Q: The target is a protein encoded on chromosome K of Candida glabrata (Nakaseomyces) strain CBS138.

Target sequence: MLALNLIRGVSRSAGVRFLQTSPIVWSKTAEGAKGKDKDAKSGVSRKDLIKQFGPKRPAAAFILYTVQERANATAENPGLSTKEISAVLGEKWRQLSEYEKEPYFQKTQQALEEYKTKKQEFEAMLPPKKPLSPFLLFSNEVREEIKSQNPSLSFGDLASLIGRRWKSLGEYEKKKYYDRYAENKSSWEQEVQRKLQNFKL

Starting minibinder: MSDEDLTPEERAERRIRRLKKRLLRLLEASGLPKTPEEADLVDELDDAIDDQDEEEAQFVFELAAQHRRDEIEAAQ

Here is the predicted structure of the unmutated complex.
């Protein structure tokens, strides 16, 4: 699923030279109003849905070890505090051979595969990610062109070039990216409404 | 916990999260406010982190870092 682009305000106070200085004002207004727009329908973000309804990330191998061995460590060291028992478990873990750690890594790996499956199923229920901004639409378009012409450029050099090209664009040239963003945002809002039906909110 | 105790996927995830920490420190160090473009790039970095796409995360980090360097230079 292609994440569609977010945003505002192409129609708000555009930089038409016979009207208000809308591009500057609308950029400032968008940021000053609410740092993040609520999703089109309910104000519930993807992050909130993931936190409330999503599968939980499994424990790391060392954590599985501590859960399994804490009772034994406590029995072997009566009188130690919880912090001291944790230190004992950490030392014991570091002294385990690769062979002895293997069952814990296998348990973690299996749990990760199950989690990935549940996460993929859950992600299909989520509303789509926000659309790419006009700059990010531009960046993606020119990145492929530049990479094909200069396959050895570092990410830093590529980023510098893209940023300078964006700054050099005139308003007419930028308009197509703002128009694409507005269209993508409209599609995004419709899909958000549809996907939110998957959740009891 | 050392890198040798992590799966390859866990190591990549840690590297990607470090990119976000680096970016947030870079944005805060100058004292200049975050621009709308930088806010969008932080959101895109979050998306790349969620997707475990290290190459995209690295590229988005570089876009944001370059924008911040330009903002610092313009403020001189």

A: All structures and binding changes here are computational predictions, not experimental observations.

Q: The first mutant changes binder glutamate 9 to tryptophan in helix 1 and aspartate 47 to glutamine in helix 2. Glu9 forms a salt bridge with target Lys116 but sits near Glu113, and Asp47 rests against Lys129. What happens?

A: Predicted binding is weaker, so the starting design remains the parent. The binder shifts, Trp9 lies against target Leu112, and Gln47 only grazes Lys129. Removing acids beside lysines may cost more than the ring adds.

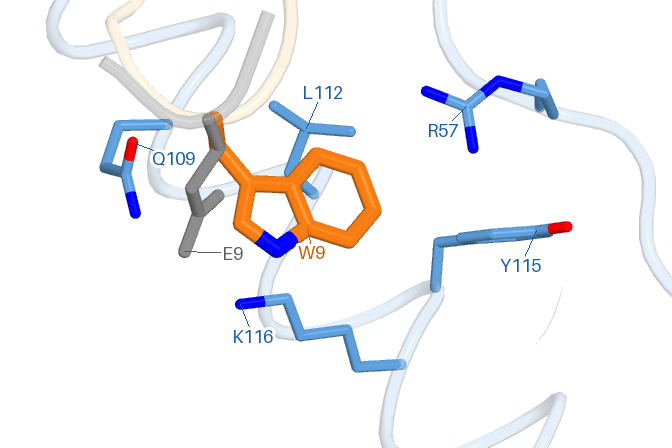
Glutamate 9 to tryptophan near target Leu112 and Lys116, with the old side chain gray, the new one orange and target residues blue. Here and below, any dashes link polar atoms that lie close in one sampled model; a bond that most other predictions lack is treated as absent in the text.

Q: What about alanine 12 to glutamate and glutamine 66 to histidine? Ala12 has no lasting target contact, while Gln66, in helix 3, touches target Ala159 and Ser160.

A: The modelled interface improves, making this the parent. His66 hydrogen-bonds to target Ser160 and, as the binder moves, its Asp5 bonds to target Trp93. Glu12 makes no steady contact, so histidine is the likelier contributor, though neither change is tested alone.

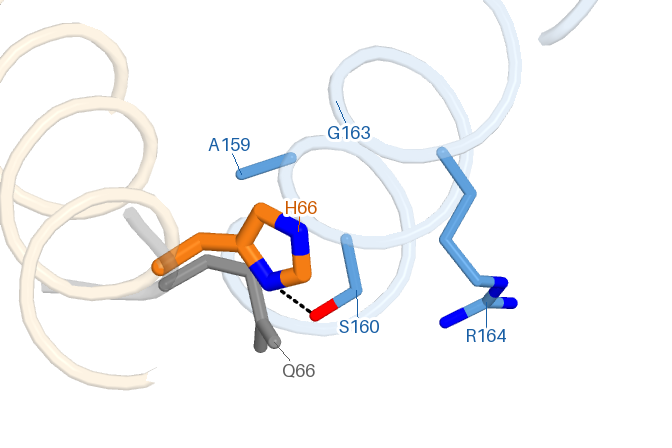
Glutamine 66 to histidine beside target Ala159 and Ser160.

Q: Next come aspartate 40 to glutamine, aspartate 47 to glutamate and glutamate 62 to lysine. On the target, Asp40 pairs with Lys130 and touches Ser133, Asp47 meets Lys129, and Glu62 lies against Phe155 and Gly156.

A: Predicted binding is much weaker, and the parent stays. No reliable placement emerges, so contacts cannot explain it. Making the binder less negative may suit this lysine-rich target poorly.

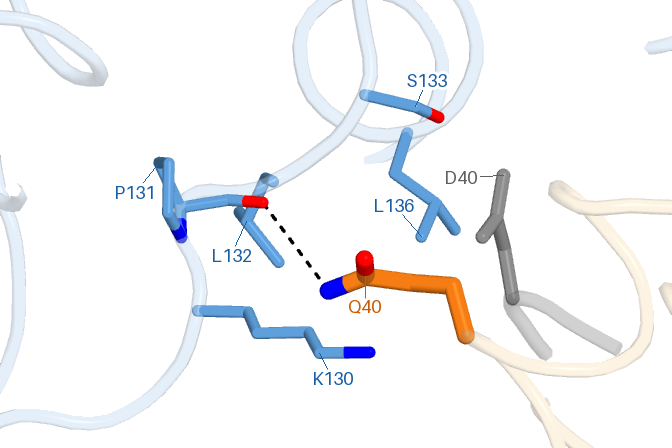
Aspartate 40 to glutamine near target Lys130 and Ser133.

Q: In helix 3, Glu56 pairs with target Arg143, His66 bonds to Ser160, and Asp70 brushes Lys167. What of glutamate 56 to phenylalanine, histidine 66 to phenylalanine and aspartate 70 to alanine?

A: The modelled interface deteriorates sharply. In a shifted pose, Phe56 leans on target Arg143, Phe66 lies along Ser160, Gly163 and Arg164, and Ala70 hardly reaches Lys167. The rings apparently fail to replace the lost polar bonds.

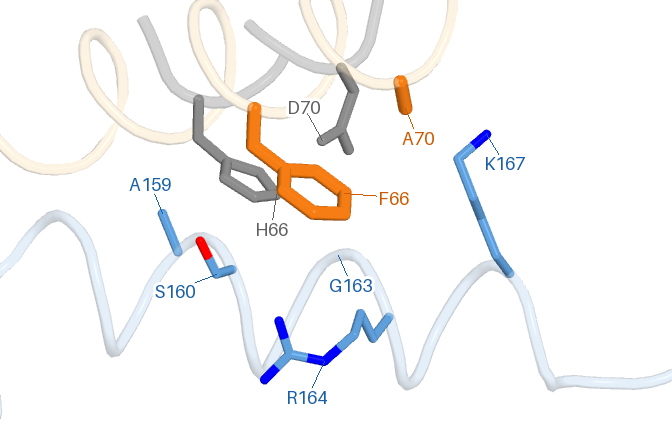
Histidine 66 to phenylalanine and aspartate 70 to alanine near target Ser160, Arg164 and Lys167, with the old binder overlaid on the new pose.

Q: And glutamate 44 to alanine with glutamate 62 to proline? Glu44, in helix 2, touches target Leu136; Glu62 touches Phe155 and Gly156.

A: Predicted binding is far weaker, with no dependable pose to inspect. Proline could distort helix 3, and alanine offers Leu136 less surface.

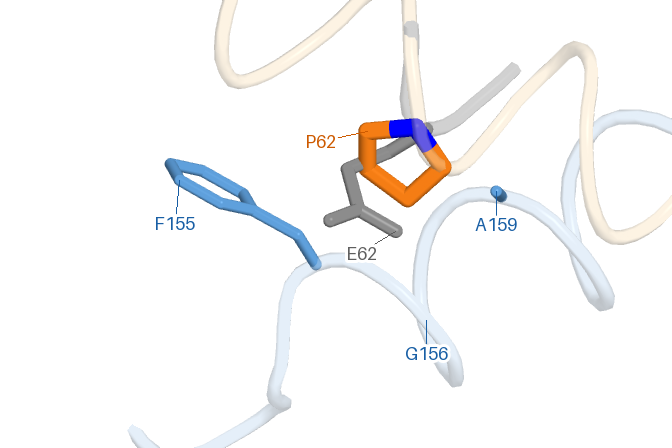
Glutamate 62 to proline beside target Phe155 and Gly156.

Q: Suppose we change leucine 41 to methionine and glutamate 62 to glutamine. Leu41 sits against target Phe135 and Leu136, and Glu62 against Phe155 and Gly156.

A: The modelled interface deteriorates. Gln62 keeps its neighbours, but Met41 retains only target Phe135. The binder shifts, gaining a salt bridge from Asp47 to target Lys129 but losing His66's bond to Ser160. Branched leucine may fit this hydrophobic patch better.

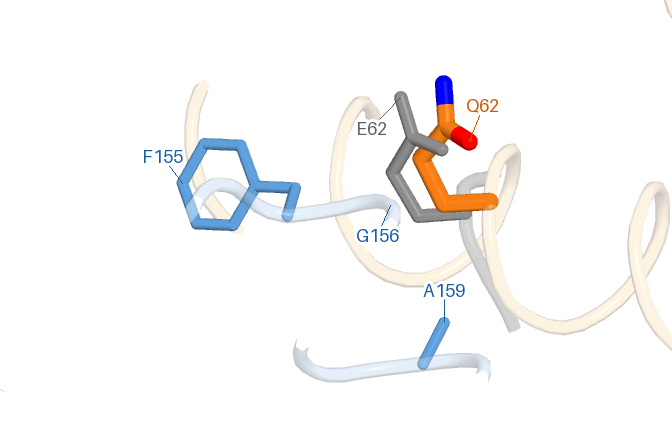
Glutamate 62 to glutamine near target Phe155, Gly156 and Ala159.

Q: How do aspartate 50 to glutamine and glutamate 56 to tyrosine fare? Asp50, in helix 2, has a backbone hydrogen bond with target Lys119, and Glu56 pairs with Arg143.

A: Predicted binding is much stronger, and this becomes the parent. Gln50 keeps that bond and nestles against target Ile50 and Lys119, while Tyr56 hydrogen-bonds to Asn140. Binder Asp43 and Phe59 also gain contact with target Lys130 and Ser139, respectively. Longer, neutral polar side chains seem to suit these sites, though their contributions cannot be separated.

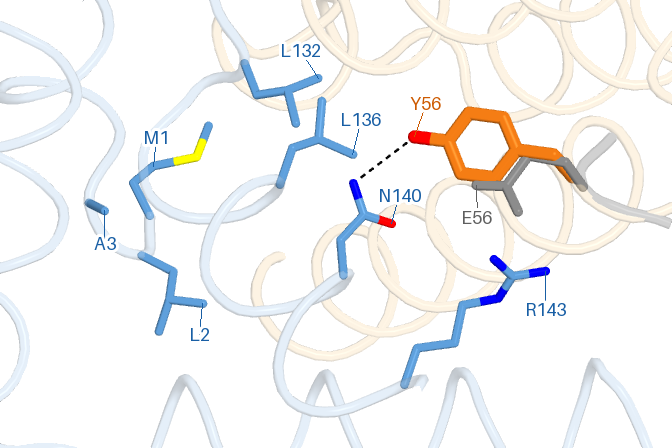
Glutamate 56 to tyrosine near target Leu136, Asn140 and Arg143.

Q: Now take glutamate 9 to tryptophan with histidine 66 to tyrosine. In this parent, Glu9 bonds to target Gln109 and Lys116, near Glu113, and His66 bonds to Ser160.

A: The result is weaker predicted binding. Trp9 meets target Thr108 and Leu112, and Tyr66 meets Ser160 and Gly163. The binder moves, and its Asp5 and Gln50 lose their hydrogen bonds. Bulky rings probably compensate poorly for the polar links they replace.

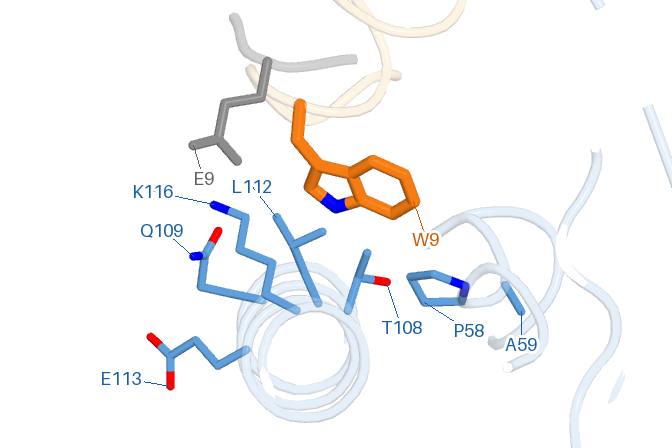
Glutamate 9 to tryptophan among target Thr108, Gln109, Leu112 and Lys116.

Q: Binder Lys20, in helix 1, is near the like-charged target Lys47. Glu37, in helix 2, bonds to target Ser133 and touches Phe135. What about lysine 20 to threonine and glutamate 37 to valine?

A: The modelled interface deteriorates. Thr20 has no steady partner, Val37 keeps only target Phe135, and binder Asp5 loses its salt bridge to target Lys101. Any relief from repulsion is apparently outweighed.

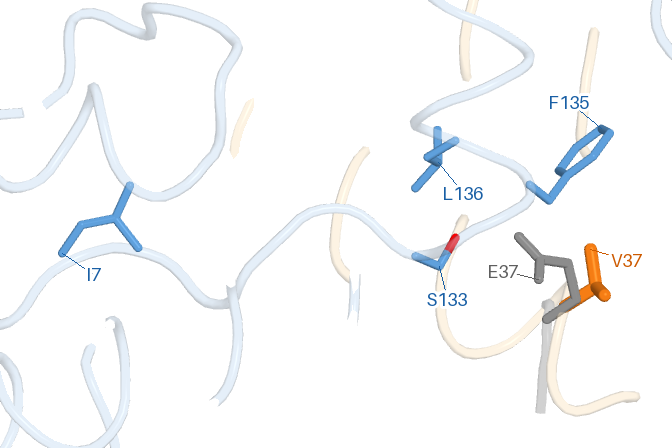
Glutamate 37 to valine near target Ser133 and Phe135.

Q: What follows from tyrosine 56 to phenylalanine and histidine 66 to phenylalanine? Tyr56 and His66 hydrogen-bond to target Asn140 and Ser160, respectively.

A: Predicted binding is far weaker. The pose moves, Phe56 meets target Arg12, Phe66 touches Ser160 and Gly163, and binder Glu9 loses its bridge to target Lys116. Neither new side chain can make the old hydrogen bond, suggesting that aromatic shape is not enough.

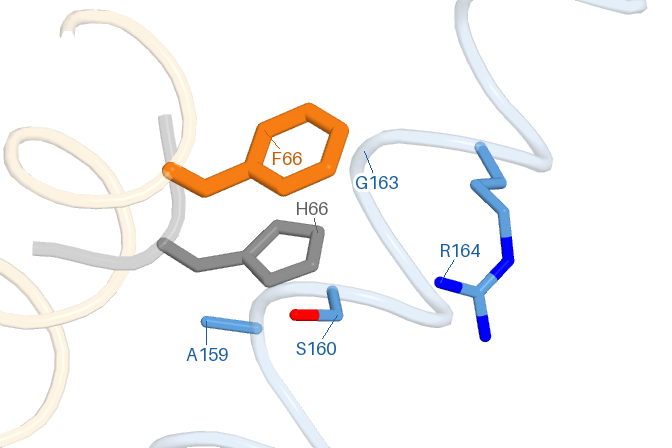
Histidine 66 to phenylalanine near target Ser160, Gly163 and Arg164.

Q: In the binder's opening loop, Met1 touches target Phe62 and Leu6 skims Phe105. What of methionine 1 to phenylalanine and leucine 6 to tyrosine?

A: The modelled interface deteriorates greatly. Phe1 touches target Phe62 and Gly90, and Tyr6 reaches Ala60, but the binder shifts and Gln50 loses target Ile50 and its bond to Lys119. Extra bulk here may disturb distant contacts.

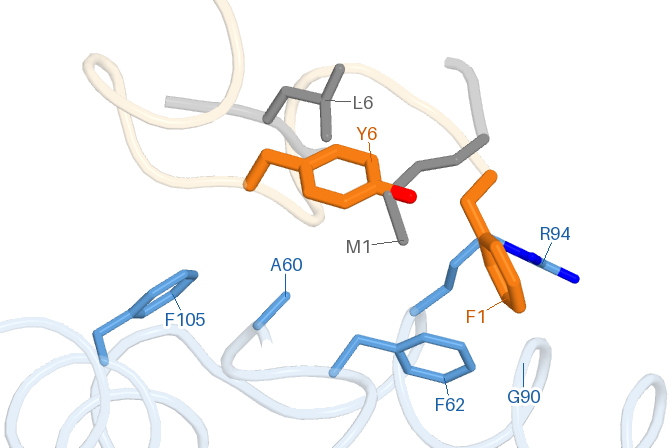
Methionine 1 to phenylalanine and leucine 6 to tyrosine near target Ala60, Phe62, Gly90 and Phe105.

Q: Consider glutamate 37 to leucine with histidine 66 to phenylalanine. Glu37 bonds to target Ser133 and touches Phe135; His66 bonds to Ser160.

A: Predicted binding is weaker. Leu37 keeps target Phe135, and Phe66 touches Ser160 and Gly163, but both serine bonds disappear, as does binder Asp5's bridge to target Lys101. Lost polar bonding is again a plausible cause.

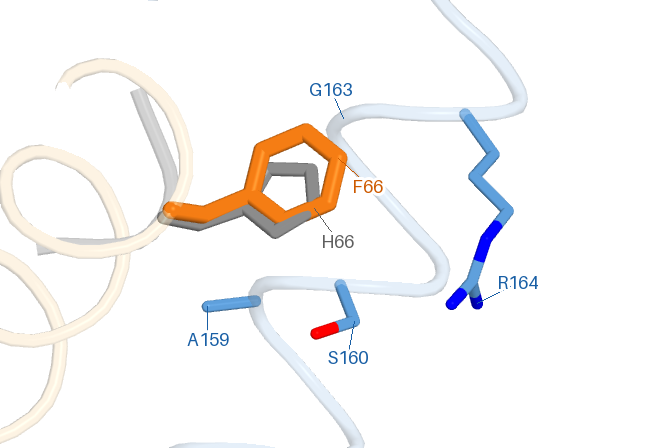
Histidine 66 to phenylalanine beside target Ser160 and Gly163.

Q: How about methionine 1 to glutamine, aspartate 40 to leucine and phenylalanine 59 to tyrosine? Met1 touches target Phe62, and Asp40 meets Lys130 and Ser133. Phe59, in helix 3, sits among Ser139, Arg143, Phe155, Leu158 and Ile162.

A: The modelled interface deteriorates markedly. In the shifted pose, Tyr59 adds hydrogen bonds to target Asn140 and the Ser139 backbone, but Gln1 only grazes Ala60 and Leu40 keeps just Ser133. Losing the Lys130 salt bridge and Phe62 contact may outweigh the new bonds.

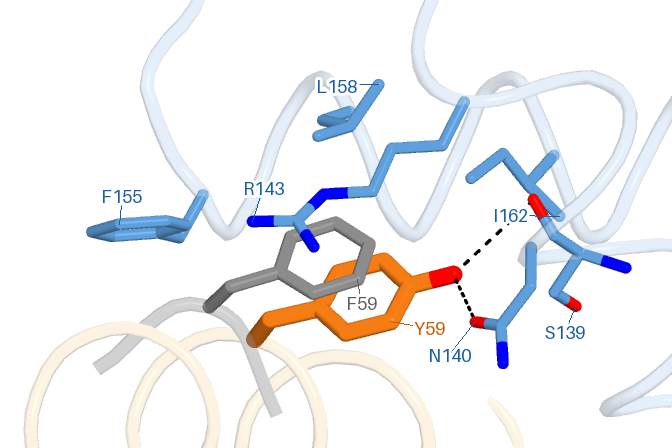
Phenylalanine 59 to tyrosine among target Ser139, Asn140, Phe155 and Ile162.

Q: What about glutamate 10 to methionine, glutamate 37 to arginine and glutamate 62 to tyrosine? Glu10, in helix 1, touches target Ala60; Glu37 meets Ser133 and Phe135; Glu62 meets Phe155 and Gly156.

A: Predicted binding is stronger, giving a new parent. Met10 reaches target Pro58, Ala60, Thr108 and Leu112, a largely nonpolar patch that plausibly prefers methionine to an acid. Arg37 keeps Phe135, and Tyr62 keeps Phe155 and Gly156. Binder Asp40 takes over the bond to target Ser133, although Asp5 loses Lys101. The changes share the credit.

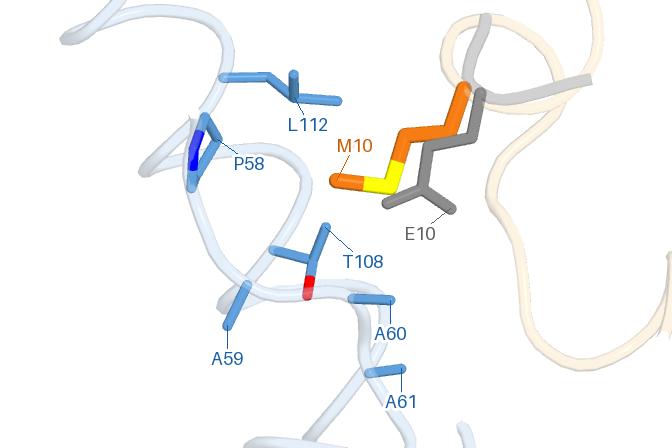
Glutamate 10 to methionine among target Pro58, Ala60, Thr108 and Leu112.

Q: And glutamate 44 to aspartate, aspartate 51 to alanine and phenylalanine 59 to leucine? Glu44 touches target Leu136, Asp51 pairs with Lys129 near Glu123, and Phe59 sits between Ser139, Arg143, Phe155, Leu158 and Ile162.

A: Predicted binding is much weaker, and the complex cannot be placed reliably. Smaller side chains might leave gaps, and alanine forfeits a salt bridge, but no contacts are available to confirm this.

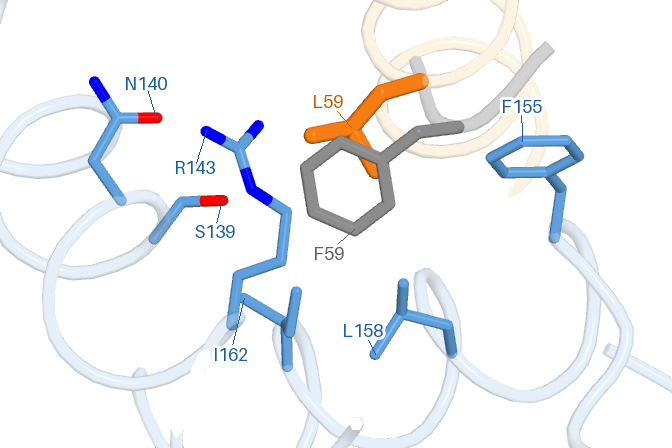
Phenylalanine 59 to leucine near target Phe155, Leu158 and Ile162.

Q: Which design is best overall?

A: The one carrying Met10, Glu12, Arg37, Gln50, Tyr56, Tyr62 and His66. Its interface is confidently modelled, and its predicted binding is much stronger than the starting design's.

Final sequence: MSDEDLTPEMREERRIRRLKKRLLRLLEASGLPKTPREADLVDELDDAIQDQDEEYAQFVFYLAAHHRRDEIEAAQ

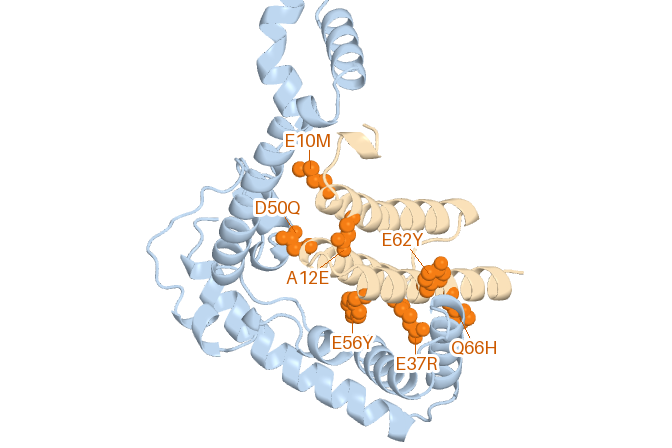
The final complex, with the target pale blue, the binder pale orange and side chains that differ from the start as orange spheres.

Q: What does this target want from a binder?

A: The predictions favor hydrophobic contacts flanked by polar ones, though every mutant combines changes, so individual preferences are inferred. In helix 3, binder Phe59, Tyr62 and Leu63 cover the target surface around Phe135, Phe155 and Ile162. Binder Leu41 and Glu44 meet target Leu136, and Met10 meets the patch around Ala60 and Leu112.

Acids at binder positions 9, 13, 40, 46 and 51 pair with target Lys116, Arg57, Lys130, Lys47 and Lys129, respectively. Neutral polar side chains are favored at binder Gln50, by target Lys119 and Glu123, at Tyr56, by Asn140, and at His66, by Ser160, although the final model shows that histidine only in contact, without its hydrogen bond.

The predictions argue against tryptophan at binder position 9, phenylalanine at 56, phenylalanine or tyrosine at 66, extra rings in the opening loop, proline within helix 3, shortening 44 or 59, and removing the acid at 40.